# Varying a minibinder against a bacterial histidine kinase

The starting design is an 80-residue helical minibinder, and the modelling finds no convincing way to seat it on its target, a bacterial histidine kinase. All the structures and binding effects described here are computed, and none has been measured.

Target sequence: MKMSKAAKFDEFLSSNNINCFSKEEIDNEMHSIVYRAHMEVSSQNLPTMIVLDDSIYTMIQVRVAAGVVNAGNREGVLMHINELNKKYKVFKYYEGDNGDICLDSCITTTDEGFEAPVIHTVIDVILKHLVEEYPVLMRKVWGN

Starting binder: SMLEHIKDKYLKFADGLEYGPPAEVLRYLEAALEEIEREAEEAGEPFSEEEKEVLAKLEEIREILKKKAEEERKKKAANN

Backbone model:
């Protein structure tokens, strides 16, 4: 019996007594399952989700800031996140549709190659990065 | 949804409180609160309990910003 990515992840969460995710199954062609939580950074709880589906992709998505990019700060913010994207391998920042600042990580595996602890490790890498970077980024957003 | 809209404003203005110029952030926050009130009046629906909880947090931010903006005004006046 082959275990899906989601079954492996559910077992990992249960085995490690991790209960912070809410789970939503999406009725679509890829059978997407969305795990939602929050990442605590600088007294903020940043919406975070993990998307598992039938593809070889596993997506980790963090909404770093909501609705903060505008005409006055866009150039400086985009230049800064471009530099961050050049520096770090495991994730990328981008401006979302409504002036959000988003951060994505894509992990490529087959179902057989999927290792739930790797997802947890990548989330921890993102968390540690954001703890250090969030004040710097927010000063670009709100400063001057 | 209205709840998500209010939560997004909280995320934004919690950051604004910590990182932004108080008087400017206060102006944006007050405009956002007025917009939220107008939208709720037009929909004809009272705020839910969860919405009220987040709005209370936004009001706390508003009060802190008022104090910070007044302190900056006093410092600027004293330095002239």
């Amino acid at each position: 019996m082959k275990m899906s990515k989601a079954a492996k992840f559910d077992e990992f969460l249960s085995s490690n007594n991790i209960n912070c995710f809410s789970k939503e199954e999406i009725d679509n062609e890829m059978h997407s399952i969305v795990y939602r939580a929050h990442m605590e950074v600088s007294s903020q709880n940043l919406p975070t989700m993990i998307v598992l589906d039938d593809s070889i992709y596993t997506m980790i998505q963090v909404r770093v800031a909501a609705g903060v990019v505008n005409a006055g700060n866009r150039e400086g913010v985009l230049m800064h996140i471009n530099e961050l994207n050049k520096k770090y391998k495991v994730f990328k920042y981008y401006e979302g549709d409504n002036g959000d600042i988003c951060l994505d990580s894509c992990i490529t595996t087959t179902d057989e190659g999927f290792e739930a602890p790797v997802i947890h490790t990548v989330i921890d890498v993102i968390l540690k990065h954001l703890v250090e970077e969030y004040p710097v980024l927010m000063r670009k957003v709100w400063g001057n | 949804s209205m709840l998500e809209h209010i939560k997004d404003k909280y995320l934004k203005f919690a950051d604004g409180l910590e990182y932004g110029p108080p008087a400017e952030v206060l102006r944006y926050l007050e405009a956002a609160l007025e917009e939220i009130e107008r939208e709720a009046e037009e929909a004809g629906e009272p705020f839910s309990e969860e919405e009220k909880e987040v709005l209370a947090k936004l009001e706390e931010i508003r009060e802190i910003l008022k104090k910070k903006a007044e302190e900056e005004r006093k410092k600027k006046a004293a330095n002239n």

Each round makes one or two substitutions in the binder and compares the result with the reference, meaning the best design so far. The starting design is the first reference.

1. Q: What happens on changing Phe13 to Leu and Gly20 to Asp? A: The pair is predicted to be harmful and is dropped. It removes an aromatic ring from the first helix and puts a charge in the following loop. Neither design has a reliable placement on the target, so contacts cannot explain the loss.

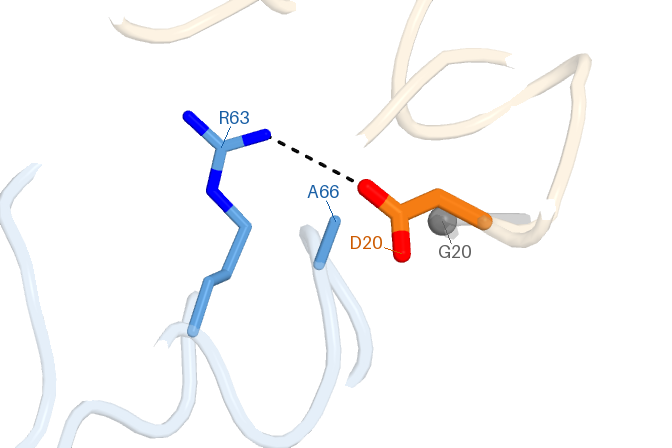
Gly20 to Asp near target Arg63 and Ala66, with the old binder laid onto the new pose (old side chain gray, new one orange, target residues blue). Only one of the repeated predictions is pictured each time, with dashes for its possible hydrogen bonds; the description keeps to bonds found in a majority of the models.

2. Q: How does Glu18 to Leu fare? A: This substitution is predicted to be harmful, and the reference stays. An acid on the first helix becomes hydrophobic, but the binder's position remains too uncertain to suggest a cause.

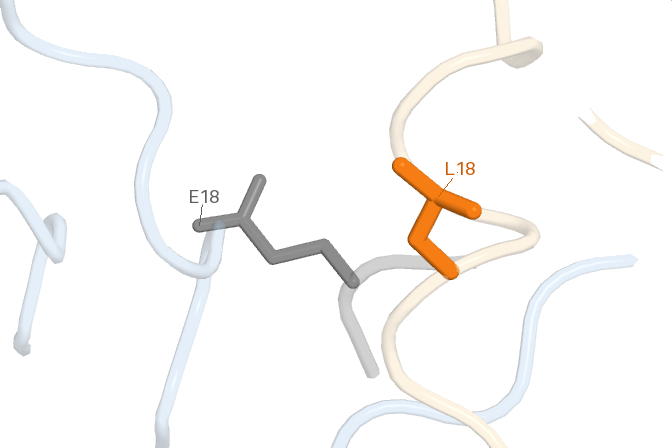
Glu18 to Leu, with the old binder laid onto the new pose and no target residue close enough to draw.

3. Q: What about Asp15 to Glu with Val25 to Ala? A: Together they are predicted to be harmful, so neither is kept. One lengthens an acid on the first helix, and the other trims a hydrophobic side chain on the second. There is still no dependable pose to interpret.

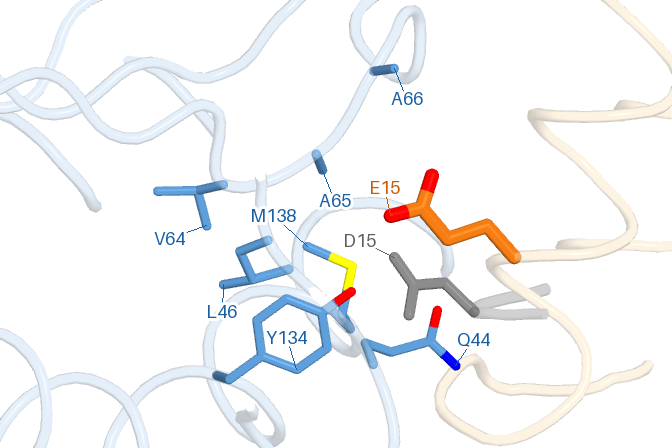
Asp15 to Glu, with target residues including Gln44, Tyr134 and Met138.

4. Q: What does Val25 to Ala do alone? A: It too is predicted to be harmful and is set aside. Valine's extra hydrophobic bulk may be useful, although without a settled pose it is unclear whether it serves the fold or the interface.

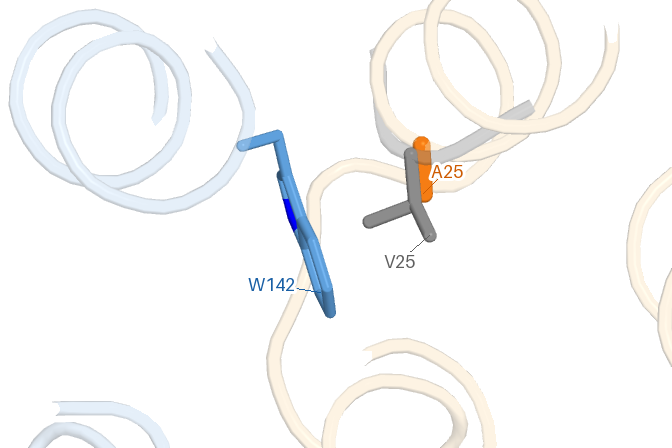
Val25 to Ala beside target Trp142, with the old binder laid onto the new pose.

5. Q: What follows from Leu11 to Gly? A: The change is predicted to be very helpful, and this variant becomes the reference. The binder now takes a defined position, with the backbone of Gly11 hydrogen bonding to target Gln44. Glycine usually costs a helix some stability, so the gain suggests that leucine's branched, hydrophobic side chain keeps the first helix from settling against the target.

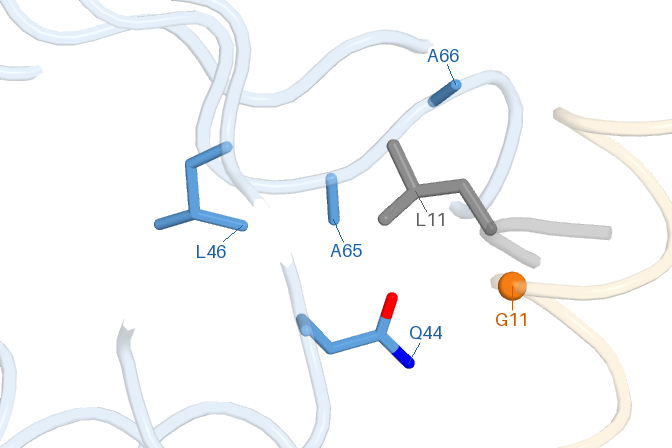
Leu11 to Gly among target Gln44, Leu46, Ala65 and Ala66.

6. Q: How do Asp8 to Glu and Asp15 to Phe compare with this reference? A: They are predicted to be very harmful and are discarded. In the reference, Asp8 forms a salt bridge with target Arg63 and rests against Ala66. Binder Asp15 hydrogen bonds to target Gln44 and Tyr134 while lying against Tyr134 and Met138. The variant loses its reliable pose. Phenylalanine cannot make those hydrogen bonds and glutamate may reach too far, so either could be responsible.

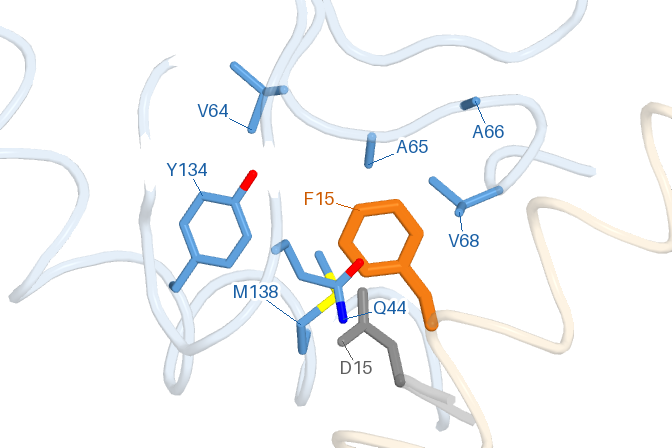
Asp15 to Phe, with target residues including Gln44, Tyr134 and Met138.

7. Q: What comes of Glu4 to Tyr and Ala14 to Lys? A: This pair is predicted to be helpful, and both carry forward. Where Ala14 only grazes target Gln44, the longer lysine donates a hydrogen bond to the backbone of target Ser43. Position 4 makes no consistent contact in either design. The new bond is a plausible explanation, but this round does not separate the substitutions.

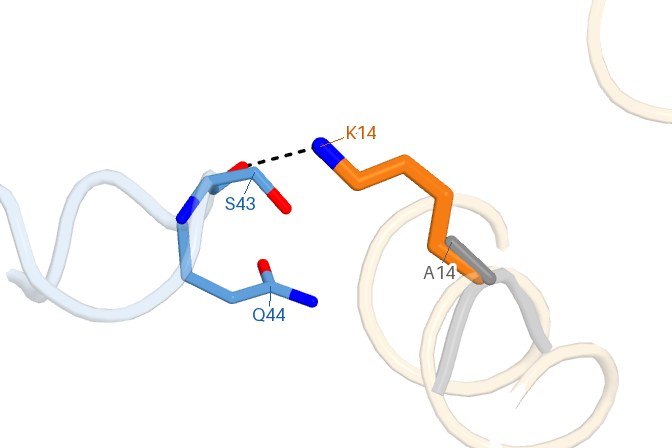
Ala14 to Lys beside target Ser43 and Gln44.

8. Q: What is the effect of Gly11 to Asn with Glu24 to Lys? A: The combination is predicted to be helpful and becomes the reference. Asn11 keeps the backbone hydrogen bond to target Gln44 and also nestles against that residue, so a modest polar side chain evidently fits. On the second helix, Lys24 brushes target Trp142 and Asn144, whereas Glu24 has no lasting contact. Either change may contribute.

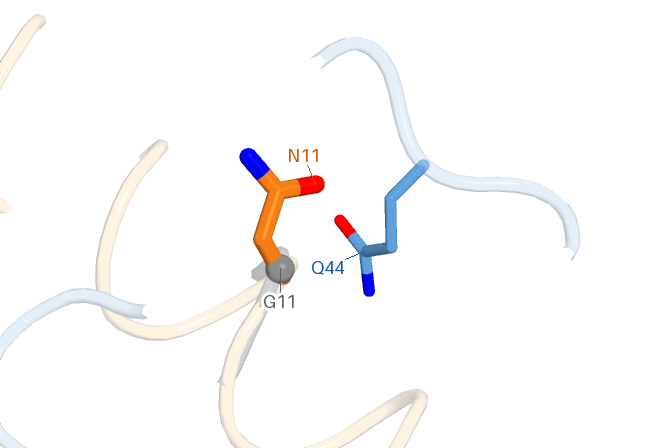
Gly11 to Asn next to target Gln44.

9. Q: What happens with Gly16 to Ile and Gly20 to Phe? A: The result is predicted to be very harmful, and both glycines stay. Each lightly touches target Trp142 in the reference, while the variant cannot be placed with confidence. Large side chains may crowd the tryptophan, or the binder's loop may need glycine's flexibility at position 20.

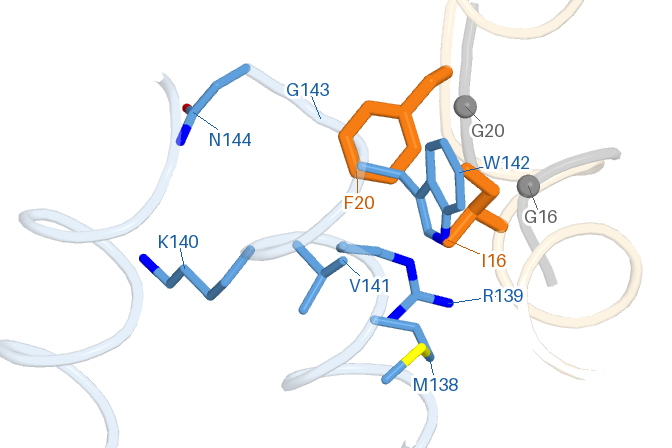
Gly16 to Ile and Gly20 to Phe, laid onto the earlier design's pose beside target residues Met138 through Asn144.

10. Q: How about Met2 to Gln and Tyr4 to Glu? A: These are predicted to be harmless, ranking about level with the reference, which is retained. Position 2 has no steady target contact either way. In the current reference, Tyr4 hydrogen bonds to target Arg63 and leans against it, and Glu4 gives up both interactions. That contact therefore appears dispensable.

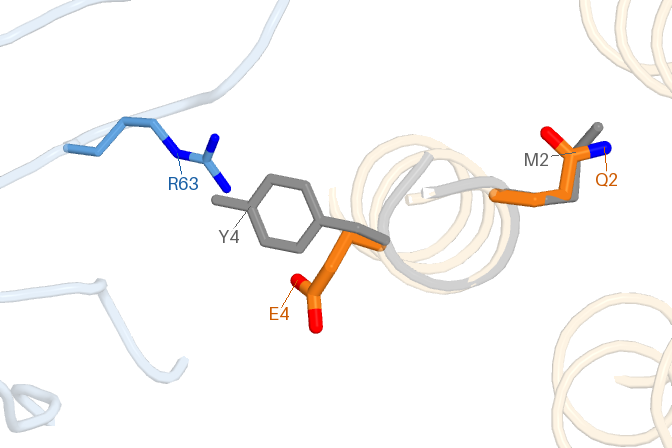
Tyr4 to Glu and Met2 to Gln, shown with target Arg63.

11. Q: What do Phe13 to Trp and Asp15 to Ser bring? A: They are predicted to be very harmful and are not kept. Either ring at position 13 lies against target Trp142. Ser15 still touches target Met138 but trades the hydrogen bonds to Gln44 and Tyr134 for one to Trp142. Binder Asn11 bonds to the backbone of target Asn45 instead of to Gln44, which binder Lys14 now touches. Binder Asp8 and Tyr19 lose their packing against target Ala66 and Trp142, respectively. The helix seems to shift, perhaps for lack of its aspartate anchor.

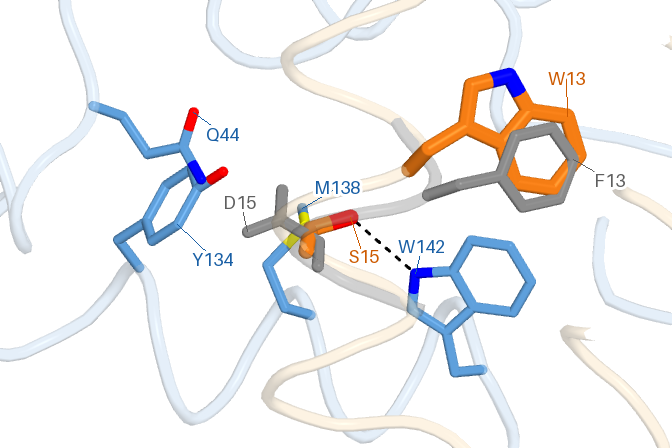
Asp15 to Ser and Phe13 to Trp, with target Gln44, Tyr134, Met138 and Trp142.

12. Q: Where do Asp15 to Val and Tyr19 to Glu lead? A: This pairing is also predicted to be very harmful, leaving the reference in place. No trustworthy pose remains. Valine cannot reproduce the aspartate's hydrogen bonds, and glutamate replaces a ring that sits against target Pro135, Met138 and Trp142. A charge probably suits that hydrophobic patch poorly, though the two effects are entangled.

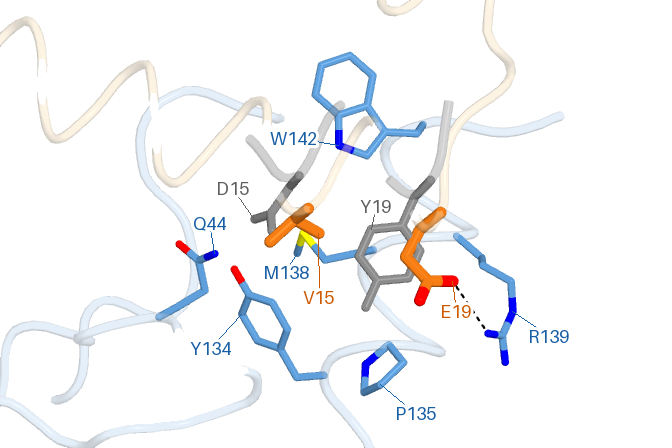
Asp15 to Val and Tyr19 to Glu, with target residues including Gln44, Tyr134, Pro135, Met138 and Trp142.

13. Q: What does Asp15 to Leu do by itself? A: It is predicted to be very harmful, so Asp15 stays. Leucine fits against target Gln44, Tyr134, Met138 and Trp142, but the hydrogen bonds to Gln44 and Tyr134 disappear. This single substitution suggests that hydrophobic contact cannot replace the aspartate's well-placed hydrogen bond acceptors.

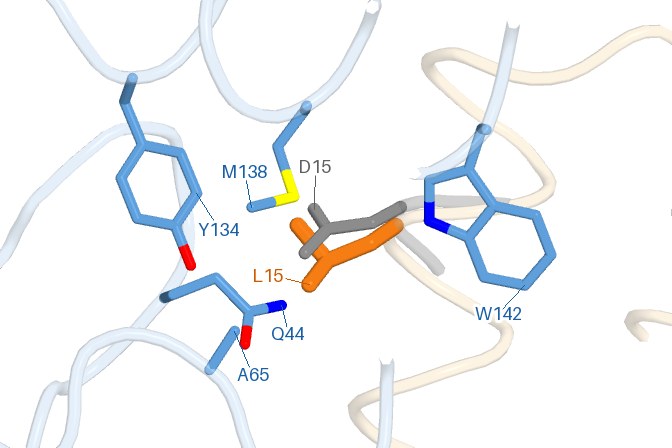
Asp15 to Leu among target Gln44, Ala65, Tyr134, Met138 and Trp142.

14. Q: How do Asn11 to Ser and Gly16 to Ala turn out? A: The two are predicted to be harmful and are dropped. Ser11 keeps the backbone bond to target Gln44 and adds another hydrogen bond to it, but loses asparagine's packing. Target Trp142 now meets binder Ala16 and Tyr28 and parts from binder Phe13. The lost contacts may outweigh the new ones, but the cause is unclear.

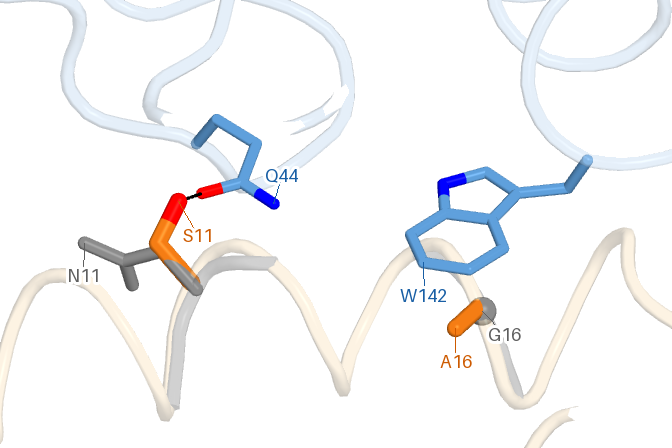
Asn11 to Ser and Gly16 to Ala, with target Gln44 and Trp142.

15. Q: What results from Tyr19 to Ala and Lys24 to Leu? A: The change is predicted to be very harmful, and the reference holds. The binder again lacks a definite placement. Losing the ring that covers target Pro135, Met138 and Trp142 seems the likelier cause, since Lys24 only skims the target, but neither substitution is tested alone.

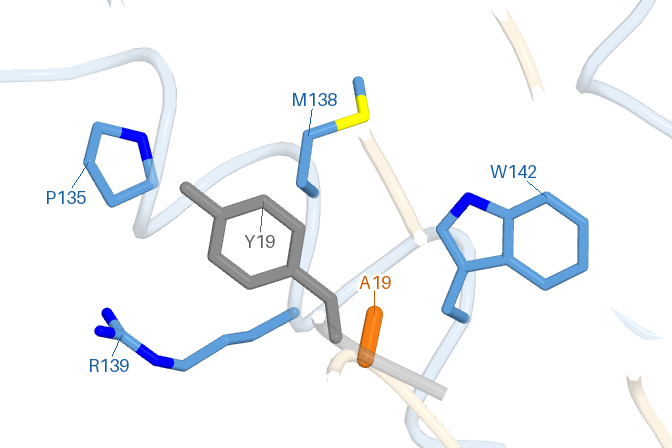
Tyr19 to Ala, laid onto the earlier design's pose beside target Pro135, Met138, Arg139 and Trp142.

16. Q: What about Asp8 to Ser with Pro21 to Arg? A: They are predicted to be harmful and are not adopted. Ser8 loses the salt bridge to target Arg63 and hardly reaches Ala66. Arg21 lacks proline's faint contact with target Trp142, and binder Asn11 stops packing against target Gln44. The missing charge pair could explain the decline, as could a less rigid loop.

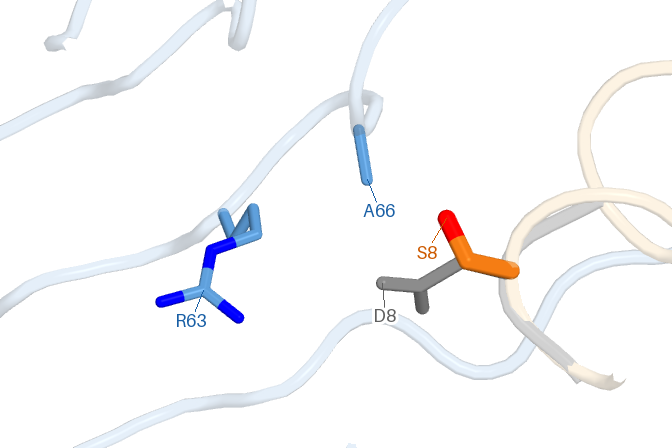
Asp8 to Ser beside target Arg63 and Ala66.

The best design overall comes from round 8. It carries Glu4 to Tyr, Leu11 to Asn (by way of Gly), Ala14 to Lys and Glu24 to Lys. It ranks far above the start and has a confidently predicted interface.

Final binder: SMLYHIKDKYNKFKDGLEYGPPAKVLRYLEAALEEIEREAEEAGEPFSEEEKEVLAKLEEIREILKKKAEEERKKKAANN

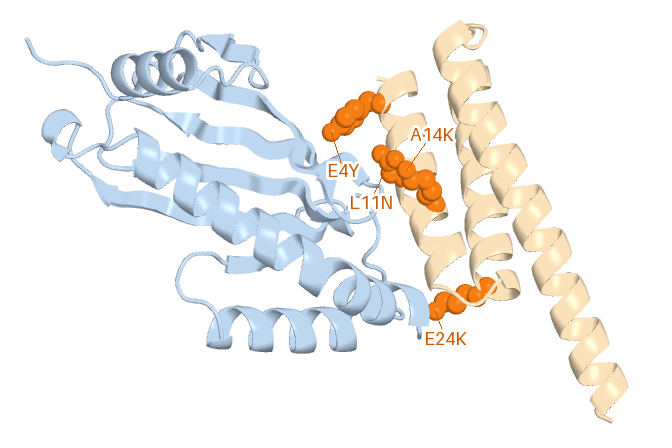
The final complex, with the target pale blue, the binder pale orange and side chains that differ from the start as orange spheres.

For this target, the predictions favor a binder helix that combines polar anchors with aromatic packing. The clearest preferences are aspartate at position 15, bonding to target Gln44 and Tyr134, and a compact residue such as asparagine or glycine at 11, whose backbone reaches Gln44. Paired substitutions also support aspartate at 8 opposite target Arg63, lysine at 14 for the backbone of target Ser43, and tyrosine at 19 over target Pro135, Met138 and Trp142.

Binder Lys12, Phe13 and Val25 add further modelled packing around that tryptophan, and Lys12, which is never varied, also hydrogen bonds to the backbone of target Gly67. Positions 2 and 4 look tolerant. The predictions argue against leucine at 11 and against trading Asp15's hydrogen bonds for hydrophobic bulk. With less certainty about each individual change, they also discourage removing the ring at 19 or replacing the glycines at 16 and 20.